# Nanobody mutations against Caenorhabditis elegans OIG-1

Target, immunoglobulin domain-containing protein OIG-1: KSSHIEDLDFTDHTNGSPKISRSSYFKQDFRLGYKLKLFCESSGNPRPQIVWYHRGVEVNPDHNRTIRFSIHGDTVSSHLEVDPTSIGDKGEYECVATNLKGSRVKKFLTDYQY

Starting nanobody, numbered sequentially: QLQLVESGGGLVQPGGSLRLSCEASGSITNILANAWYRQAPGKQRELVAWILRNGGSLYADSVKGRFTISRDNAKNTVYLQMNSLRPEDTAIYYCAAIVYEPGEAYDHWGKGTPVTVSS

The two are predicted to dock like this:
Amino acid sequence: KSSHIEDLDFTDHTNGSPKISRSSYFKQDFRLGYKLKLFCESSGNPRPQIVWYHRGVEVNPDHNRTIRFSIHGDTVSSHLEVDPTSIGDKGEYECVATNLKGSRVKKFLTDYQY
Amino acid sequence: QLQLVESGGGLVQPGGSLRLSCEASGSITNILANAWYRQAPGKQRELVAWILRNGGSLYADSVKGRFTISRDNAKNTVYLQMNSLRPEDTAIYYCAAIVYEPGEAYDHWGKGTPVTVSS
């Protein structure tokens, strides 16, 4: 059973294209100054690569941002951790899983409490 | 809008080398990956090599060890170094990119550059 959203990512849909097998829930609020943790896992053949975006800008590791990857077979898992968080860390995040057969995007919405 | 322009194709003898270039221009945004594909007469288009934004490359088994994909970010150019060329490498070579925009990712393709390997 295909999803309309999944078909909209590519016109070249082939066997082995990325799919999101597990992820954090869409709504992921954080307490200001504490951690924000997002999780995204994708499978595909060949194994996809995951890139994280925040408000359309690629998230790169720095002293407050950690991106970790775990690989098992044709599956990659990724955790994005922001610690400590600031006001600017709220908003839309996306994980984008990509291999030569296609891409899949998973969206998250975050906001802070206080 | 993004433009991909291939160059460097031509006629070469078996055992020779060629270097293909793919220059990106225009609205260069978040390119997630670059790839080279090829299509020989009467055959389907096939992947040759692929390079992801954060490193990592993959090669078709038929070219592994002979071809190298690389990227020069300062020139917005992706290269395919083709060594030890064989007649079966004859094809039109296409540069492709996967481009991210918020909420989606899509393919963009160049027009191709022909490569002929013959004695």

All structures and binding effects described here are computed rather than measured.

## Trp50 to Val, Tyr100 to Trp, Gly103 to Arg and Glu104 to Ile

With these four mutations, the binder is predicted to hold the target far more weakly. In the starting design, CDR2's Trp50 rests on target Asn99 and Leu100. In CDR3, Tyr100 lies against target Tyr53, Gly56, Glu94 and Val96, and both it and the Gly103 backbone hydrogen-bond to Glu94. The mutant has no reliable pose, so the loss cannot be traced to one mutation.

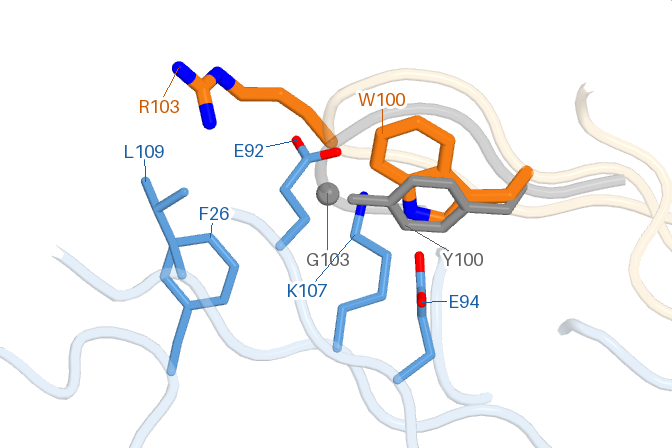
Tyr100 to Trp and Gly103 to Arg near target Glu92, Glu94 and Lys107, with the old binder overlaid on the new pose (old side chains gray, new orange, target blue). Each close-up shows one of several predicted models, with close polar atoms joined by dashes; a bond that most other predictions lack is treated as absent in the text.

## Val99 to Thr and Ala105 to Val

This CDR3 pair decreases predicted binding. Val99 has no stable target contact, and Ala105 only grazes target Ser103 and Val105. The mutant's placement is uncertain, and these sparse contacts do not explain the decline.

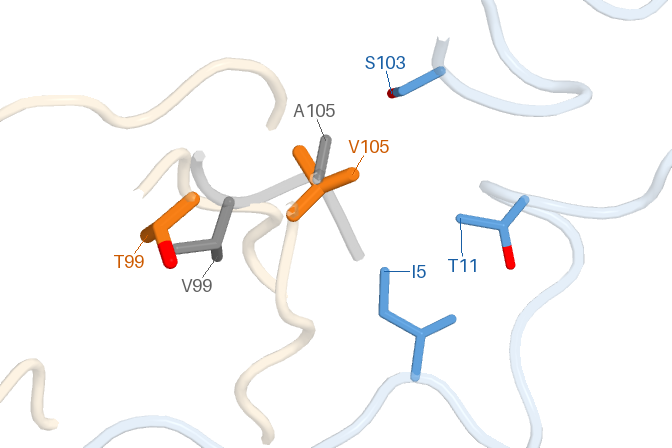
Val99 to Thr and Ala105 to Val, with target Ile5, Thr11 and Ser103.

## Asn30 to Thr

Modelled binding after Asn30 to Thr is worse than that of the starting design. This CDR1 asparagine lightly touches target Tyr53 and Gly56. A branched threonine may fit there less well, though the mutant gives no dependable pose to check.

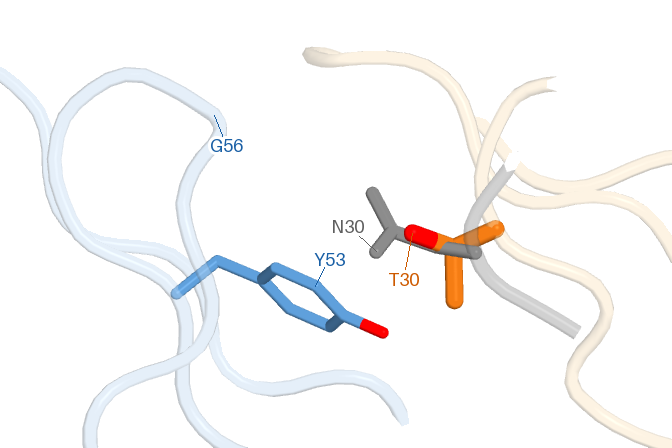
Asn30 to Thr beside target Tyr53 and Gly56.

## Ser57 to Ile

The Ser57 to Ile mutant shows essentially no change in predicted affinity and is not kept. Neither side chain makes steady target contact from this CDR2 position. The pose shifts and CDR3 picks up contacts with target Lys1, Leu8 and Phe10, without a net benefit.

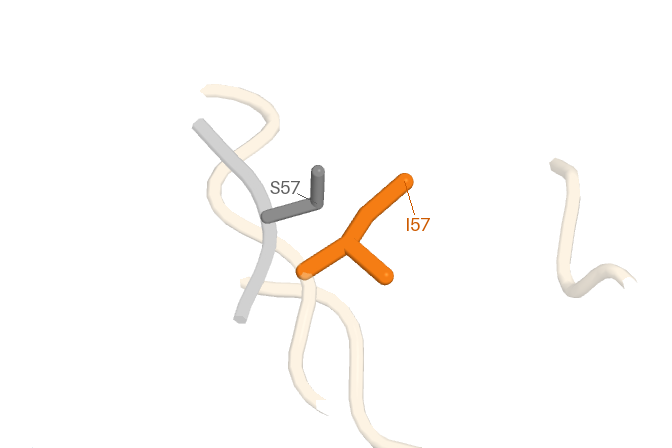
Ser57 to Ile, with no target residue close enough to draw.

## Gly103 to Val

The computed outcome of Gly103 to Val is a large loss of binding. The glycine backbone hydrogen-bonds to target Glu94, whereas the mutant cannot be placed with confidence. Glycine allows backbone shapes and close approaches that valine resists, which may be what this part of CDR3 needs.

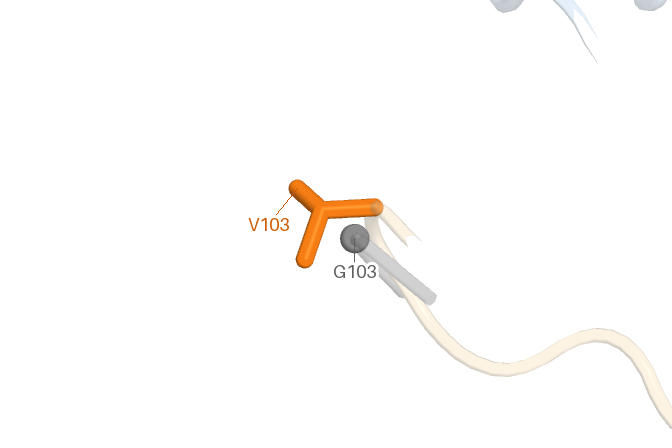
Gly103 to Val, with the old binder overlaid on the new pose and no target residue within drawing range.

## Leu32 to Val

Predicted binding worsens with Leu32 to Val. The CDR1 leucine sits against target Val51 and Tyr53. The shorter valine may struggle to reach this hydrophobic patch, although its pose is unresolved.

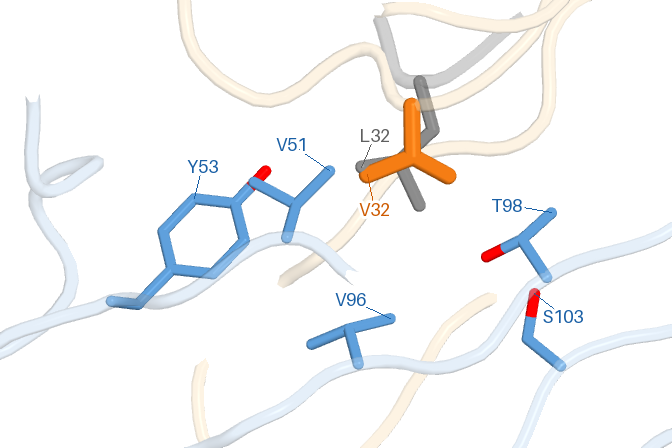
Leu32 to Val, with target Val51, Tyr53 and Val96.

## Glu104 to Ser

With Glu104 to Ser, the target is expected to be held about as tightly, so the starting design stays. Either residue only brushes target Val105, suggesting that the charge matters little. Binder framework residues Gln44 and Arg45 gain contacts with target Asp7 and His4, respectively, to no evident advantage.

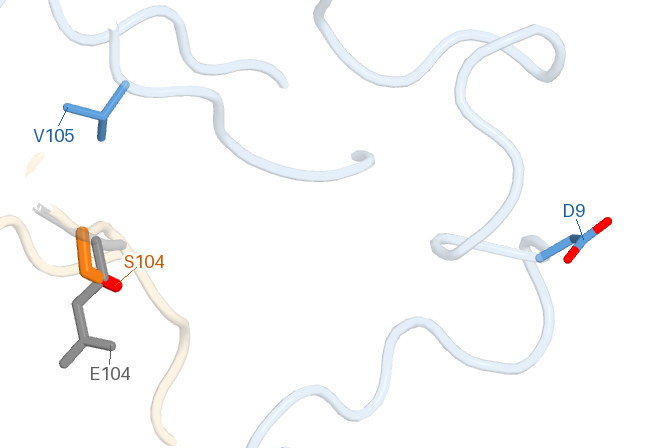
Glu104 to Ser near target Asp9 and Val105.

## Leu52 to Gly and Glu104 to Ser

This pair greatly increases predicted binding and gives the best design so far. CDR2's Leu52 presses against target Gln49, while glycine hardly touches it and the pose shifts. Since Glu104 to Ser alone is neutral, Gly52 is the likely source of the gain, perhaps because removing bulk lets CDR2 settle better against the target strand.

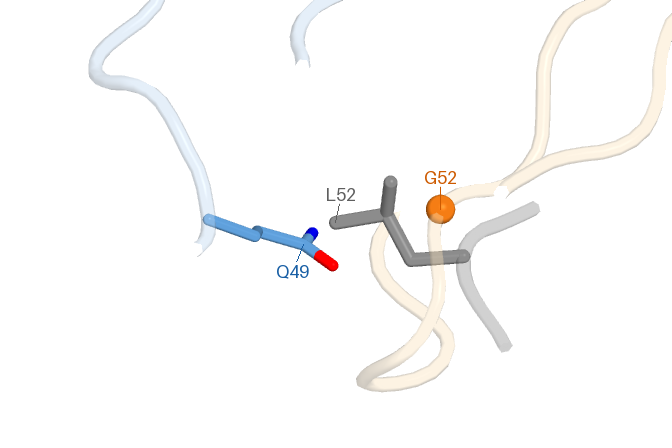
Leu52 to Gly beside target Gln49.

## Gly52 to His, Leu58 to Val, Tyr100 to Met and Ala105 to Asn

Modelled binding after these mutations is far worse than that of the best design so far, and no trustworthy pose emerges. They restore bulk at binder position 52, shorten the CDR2 leucine lying on target Pro46 and Leu100, and remove the tyrosine that hydrogen-bonds to target Glu94. Any of the four could contribute.

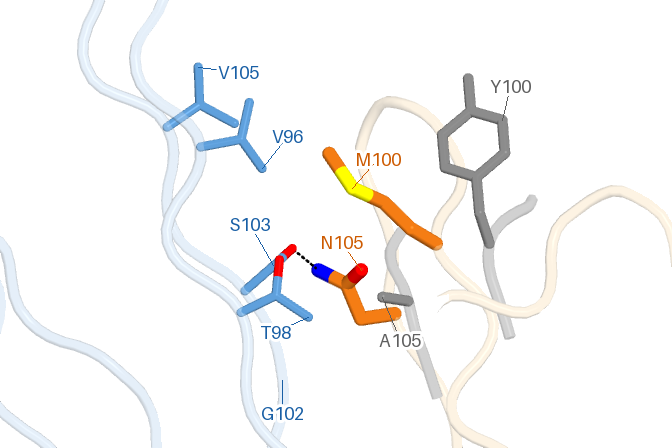
Tyr100 to Met and Ala105 to Asn near target Val96, Thr98 and Ser103, with the old binder overlaid on the new pose.

## Arg53 to Ser and Ala105 to Val

This mutant gains predicted affinity, and both mutations are carried forward. In CDR2, Ser53 gives up arginine's salt bridge to target Glu58 and its packing against Val51, but keeps the backbone hydrogen bond to Gln49 and adds side-chain bonding to it. In the shifted pose, binder Val105 packs against target Ser103 and pairs backbones with Ser3. Neither mutation is tested alone, and Ala105 to Val also appears in an earlier losing pair, so the credit cannot be assigned.

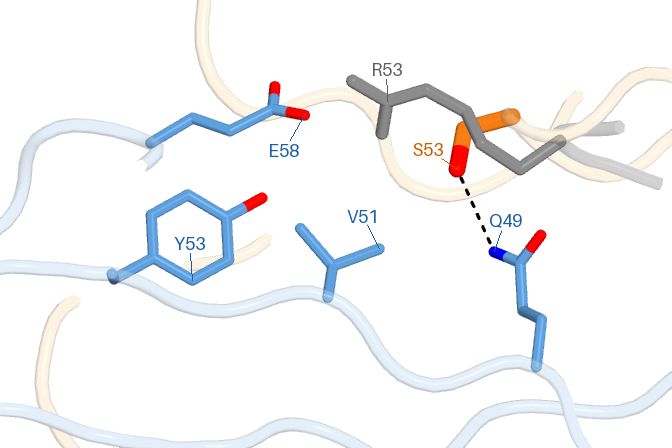
Arg53 to Ser, with target Gln49, Val51, Tyr53 and Glu58.

## Thr29 to Ser and Ile98 to Arg

The computed outcome of this pair is no real change in binding, and it is set aside. CDR1 position 29 has no steady contact either way. In CDR3, Ile98 only skims target Ser103, whereas arginine hydrogen-bonds to it and to the backbone of Asn99 and Gly102. The cost of desolvating arginine, or binder Leu58's lost contact with target Pro46, may offset those bonds.

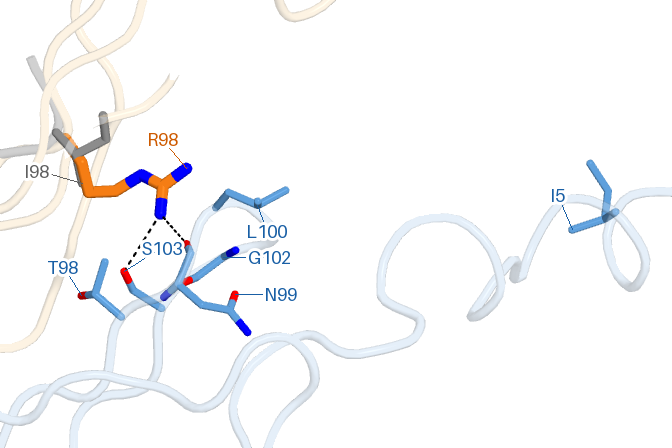
Ile98 to Arg, with target Asn99, Gly102 and Ser103.

## Ile28 to Thr, Gly56 to Ser, Leu58 to Tyr and Ile98 to Arg

Predicted binding improves with these four mutations, and all are kept. The pose shifts, with Arg98 again bonding to the backbone of target Asn99 and Gly102. Tyr58 takes over leucine's contacts with target Pro46 and Leu100, Ser56 grazes target Gln49, and Thr28 makes no lasting contact. A broad ring beside a backbone-binding arginine plausibly suits these target loops, but no single contribution is isolated.

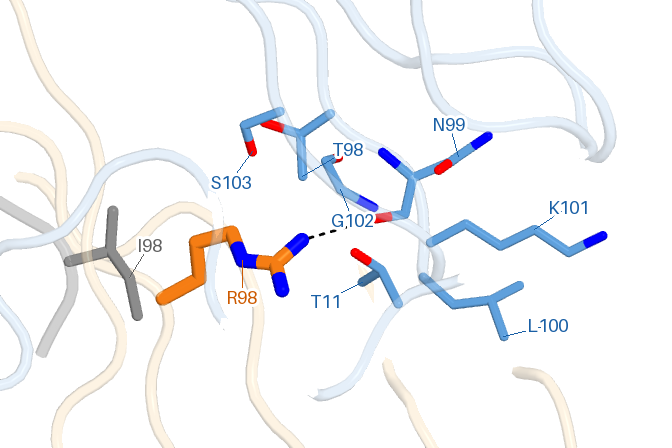
Ile98 to Arg, with target Thr11 and the stretch from Thr98 to Ser103.

## Gly52 to Leu, Ser53 to Asn, Tyr100 to Ile and Asp107 to Val

With this set, the target is expected to be held far more weakly. It enlarges both small binder residues facing target Gln49, removes the tyrosine bonded to target Glu94, and replaces Asp107, whose backbone pairs with target Ser3. The resulting pose is too uncertain to show which change matters most.

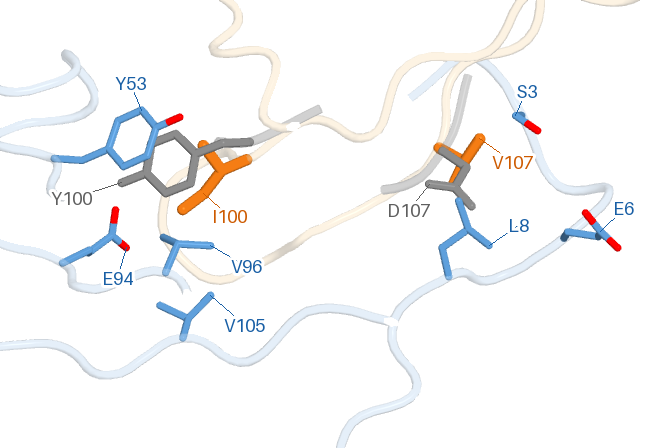
Tyr100 to Ile and Asp107 to Val, with target Ser3, Tyr53, Glu94 and Val96.

## Ser57 to Ile, revisited

This time Ser57 to Ile slightly increases predicted binding and is retained. The position still lacks steady contact, so the effect appears indirect. Binder Leu47 now meets target Leu100, Trp50 reaches target Thr98, and Leu32 gains a backbone hydrogen bond to target Gln49, while binder Asn54 loses a hydrogen bond to that glutamine.

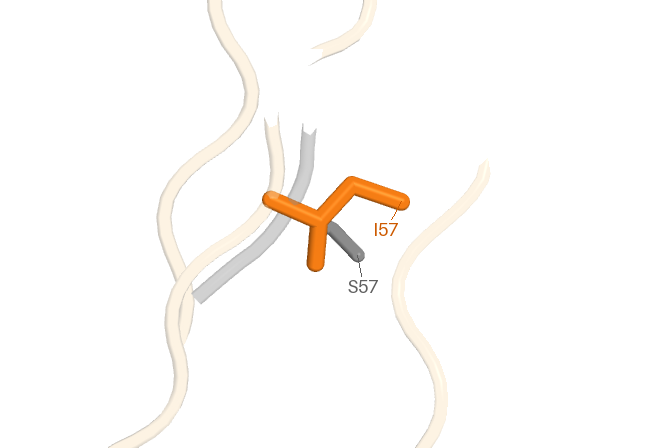
Ser57 to Ile, with no target residue near enough to show.

## Ser56 to Tyr and His108 to Thr

Modelled binding after this pair is on par with the best design so far, which stays unchanged. Tyr56 reaches target Pro46, while CDR3 position 108 remains without stable contact. The shifted binder gains contacts with target Ser3 but loses those of Leu47 with target Leu100 and Trp50 with target Thr98, apparently an even trade.

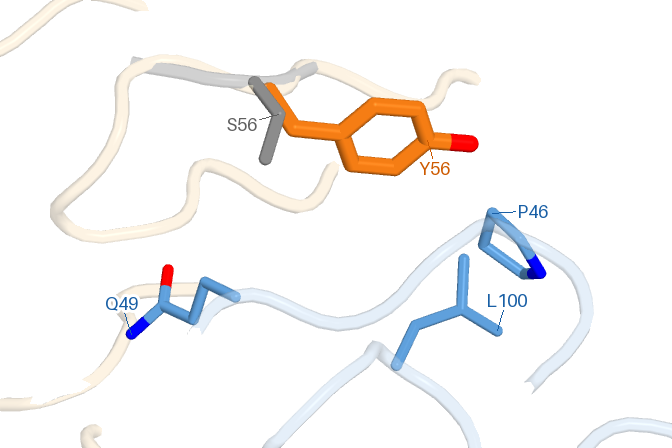
Ser56 to Tyr, with target Pro46, Gln49 and Leu100.

## Arg98 to Asp, Tyr100 to His, Ser104 to Trp and Val105 to Trp

This CDR3 mutant shows a large loss in predicted affinity and has no convincing pose. Aspartate cannot donate arginine's hydrogen bonds to the target backbone, histidine may fall short of target Glu94, and two tryptophans could crowd the loop. These possibilities cannot be separated.

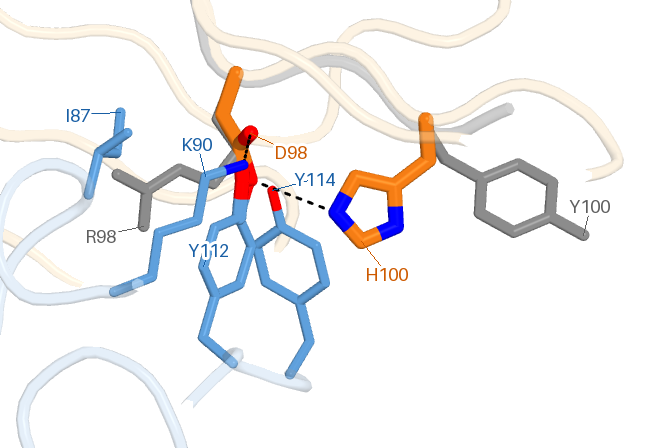
Arg98 to Asp and Tyr100 to His near target Ile87, Lys90, Tyr112 and Tyr114, with the old binder overlaid on the new pose.

## Tyr58 to Asp

The computed outcome of Tyr58 to Asp is a loss of binding, so tyrosine stays. Aspartate still touches target Leu100, but a small charged group is probably a poor partner for leucine. As the pose shifts, binder Leu47 leaves Leu100 and Ser53 loses its backbone bond to target Gln49. New hydrogen bonds to target Lys1, Ser2 and Ser103 do not appear to compensate.

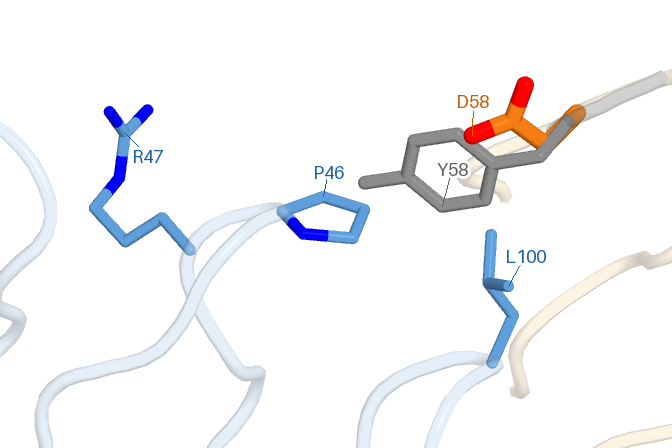
Tyr58 to Asp, with target Pro46, Arg47 and Leu100.

## The final design and what the predictions favor

The best design overall comes from the second Ser57 to Ile mutant and is predicted to bind far better than the start: QLQLVESGGGLVQPGGSLRLSCEASGSTTNILANAWYRQAPGKQRELVAWIGSNGSIYYADSVKGRFTISRDNAKNTVYLQMNSLRPEDTAIYYCAARVYEPGSVYDHWGKGTPVTVSS

It carries Ile28 to Thr, Leu52 to Gly, Arg53 to Ser, Gly56 to Ser, Ser57 to Ile, Leu58 to Tyr, Ile98 to Arg, Glu104 to Ser and Ala105 to Val.

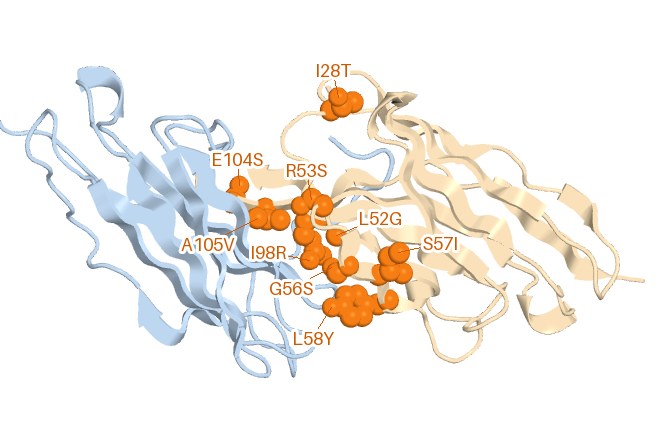
The final complex, with the target pale blue, the binder pale orange and side chains that differ from the start as orange spheres.

The predictions favor keeping binder Asn30 and Leu32 against target Tyr53, and binder Tyr100 and Gly103 bonded to target Glu94. Single mutations support Asn30, Leu32 and especially Gly103. Every mutant lacking Tyr100 fares far worse, though each carries other changes.

Near target Gln49, the models prefer small binder residues: glycine at 52 and a hydrogen-bonding serine at 53. Around target Leu100, they favor hydrophobic or aromatic cover from binder Leu47, Trp50 and Tyr58, with Arg98 bonding to the neighboring target backbone. They argue against bulk at binder positions 52 and 103, a shorter side chain at 32 and an acid at 58. Extra contacts with the target's N-terminal segment do not reliably improve predicted binding.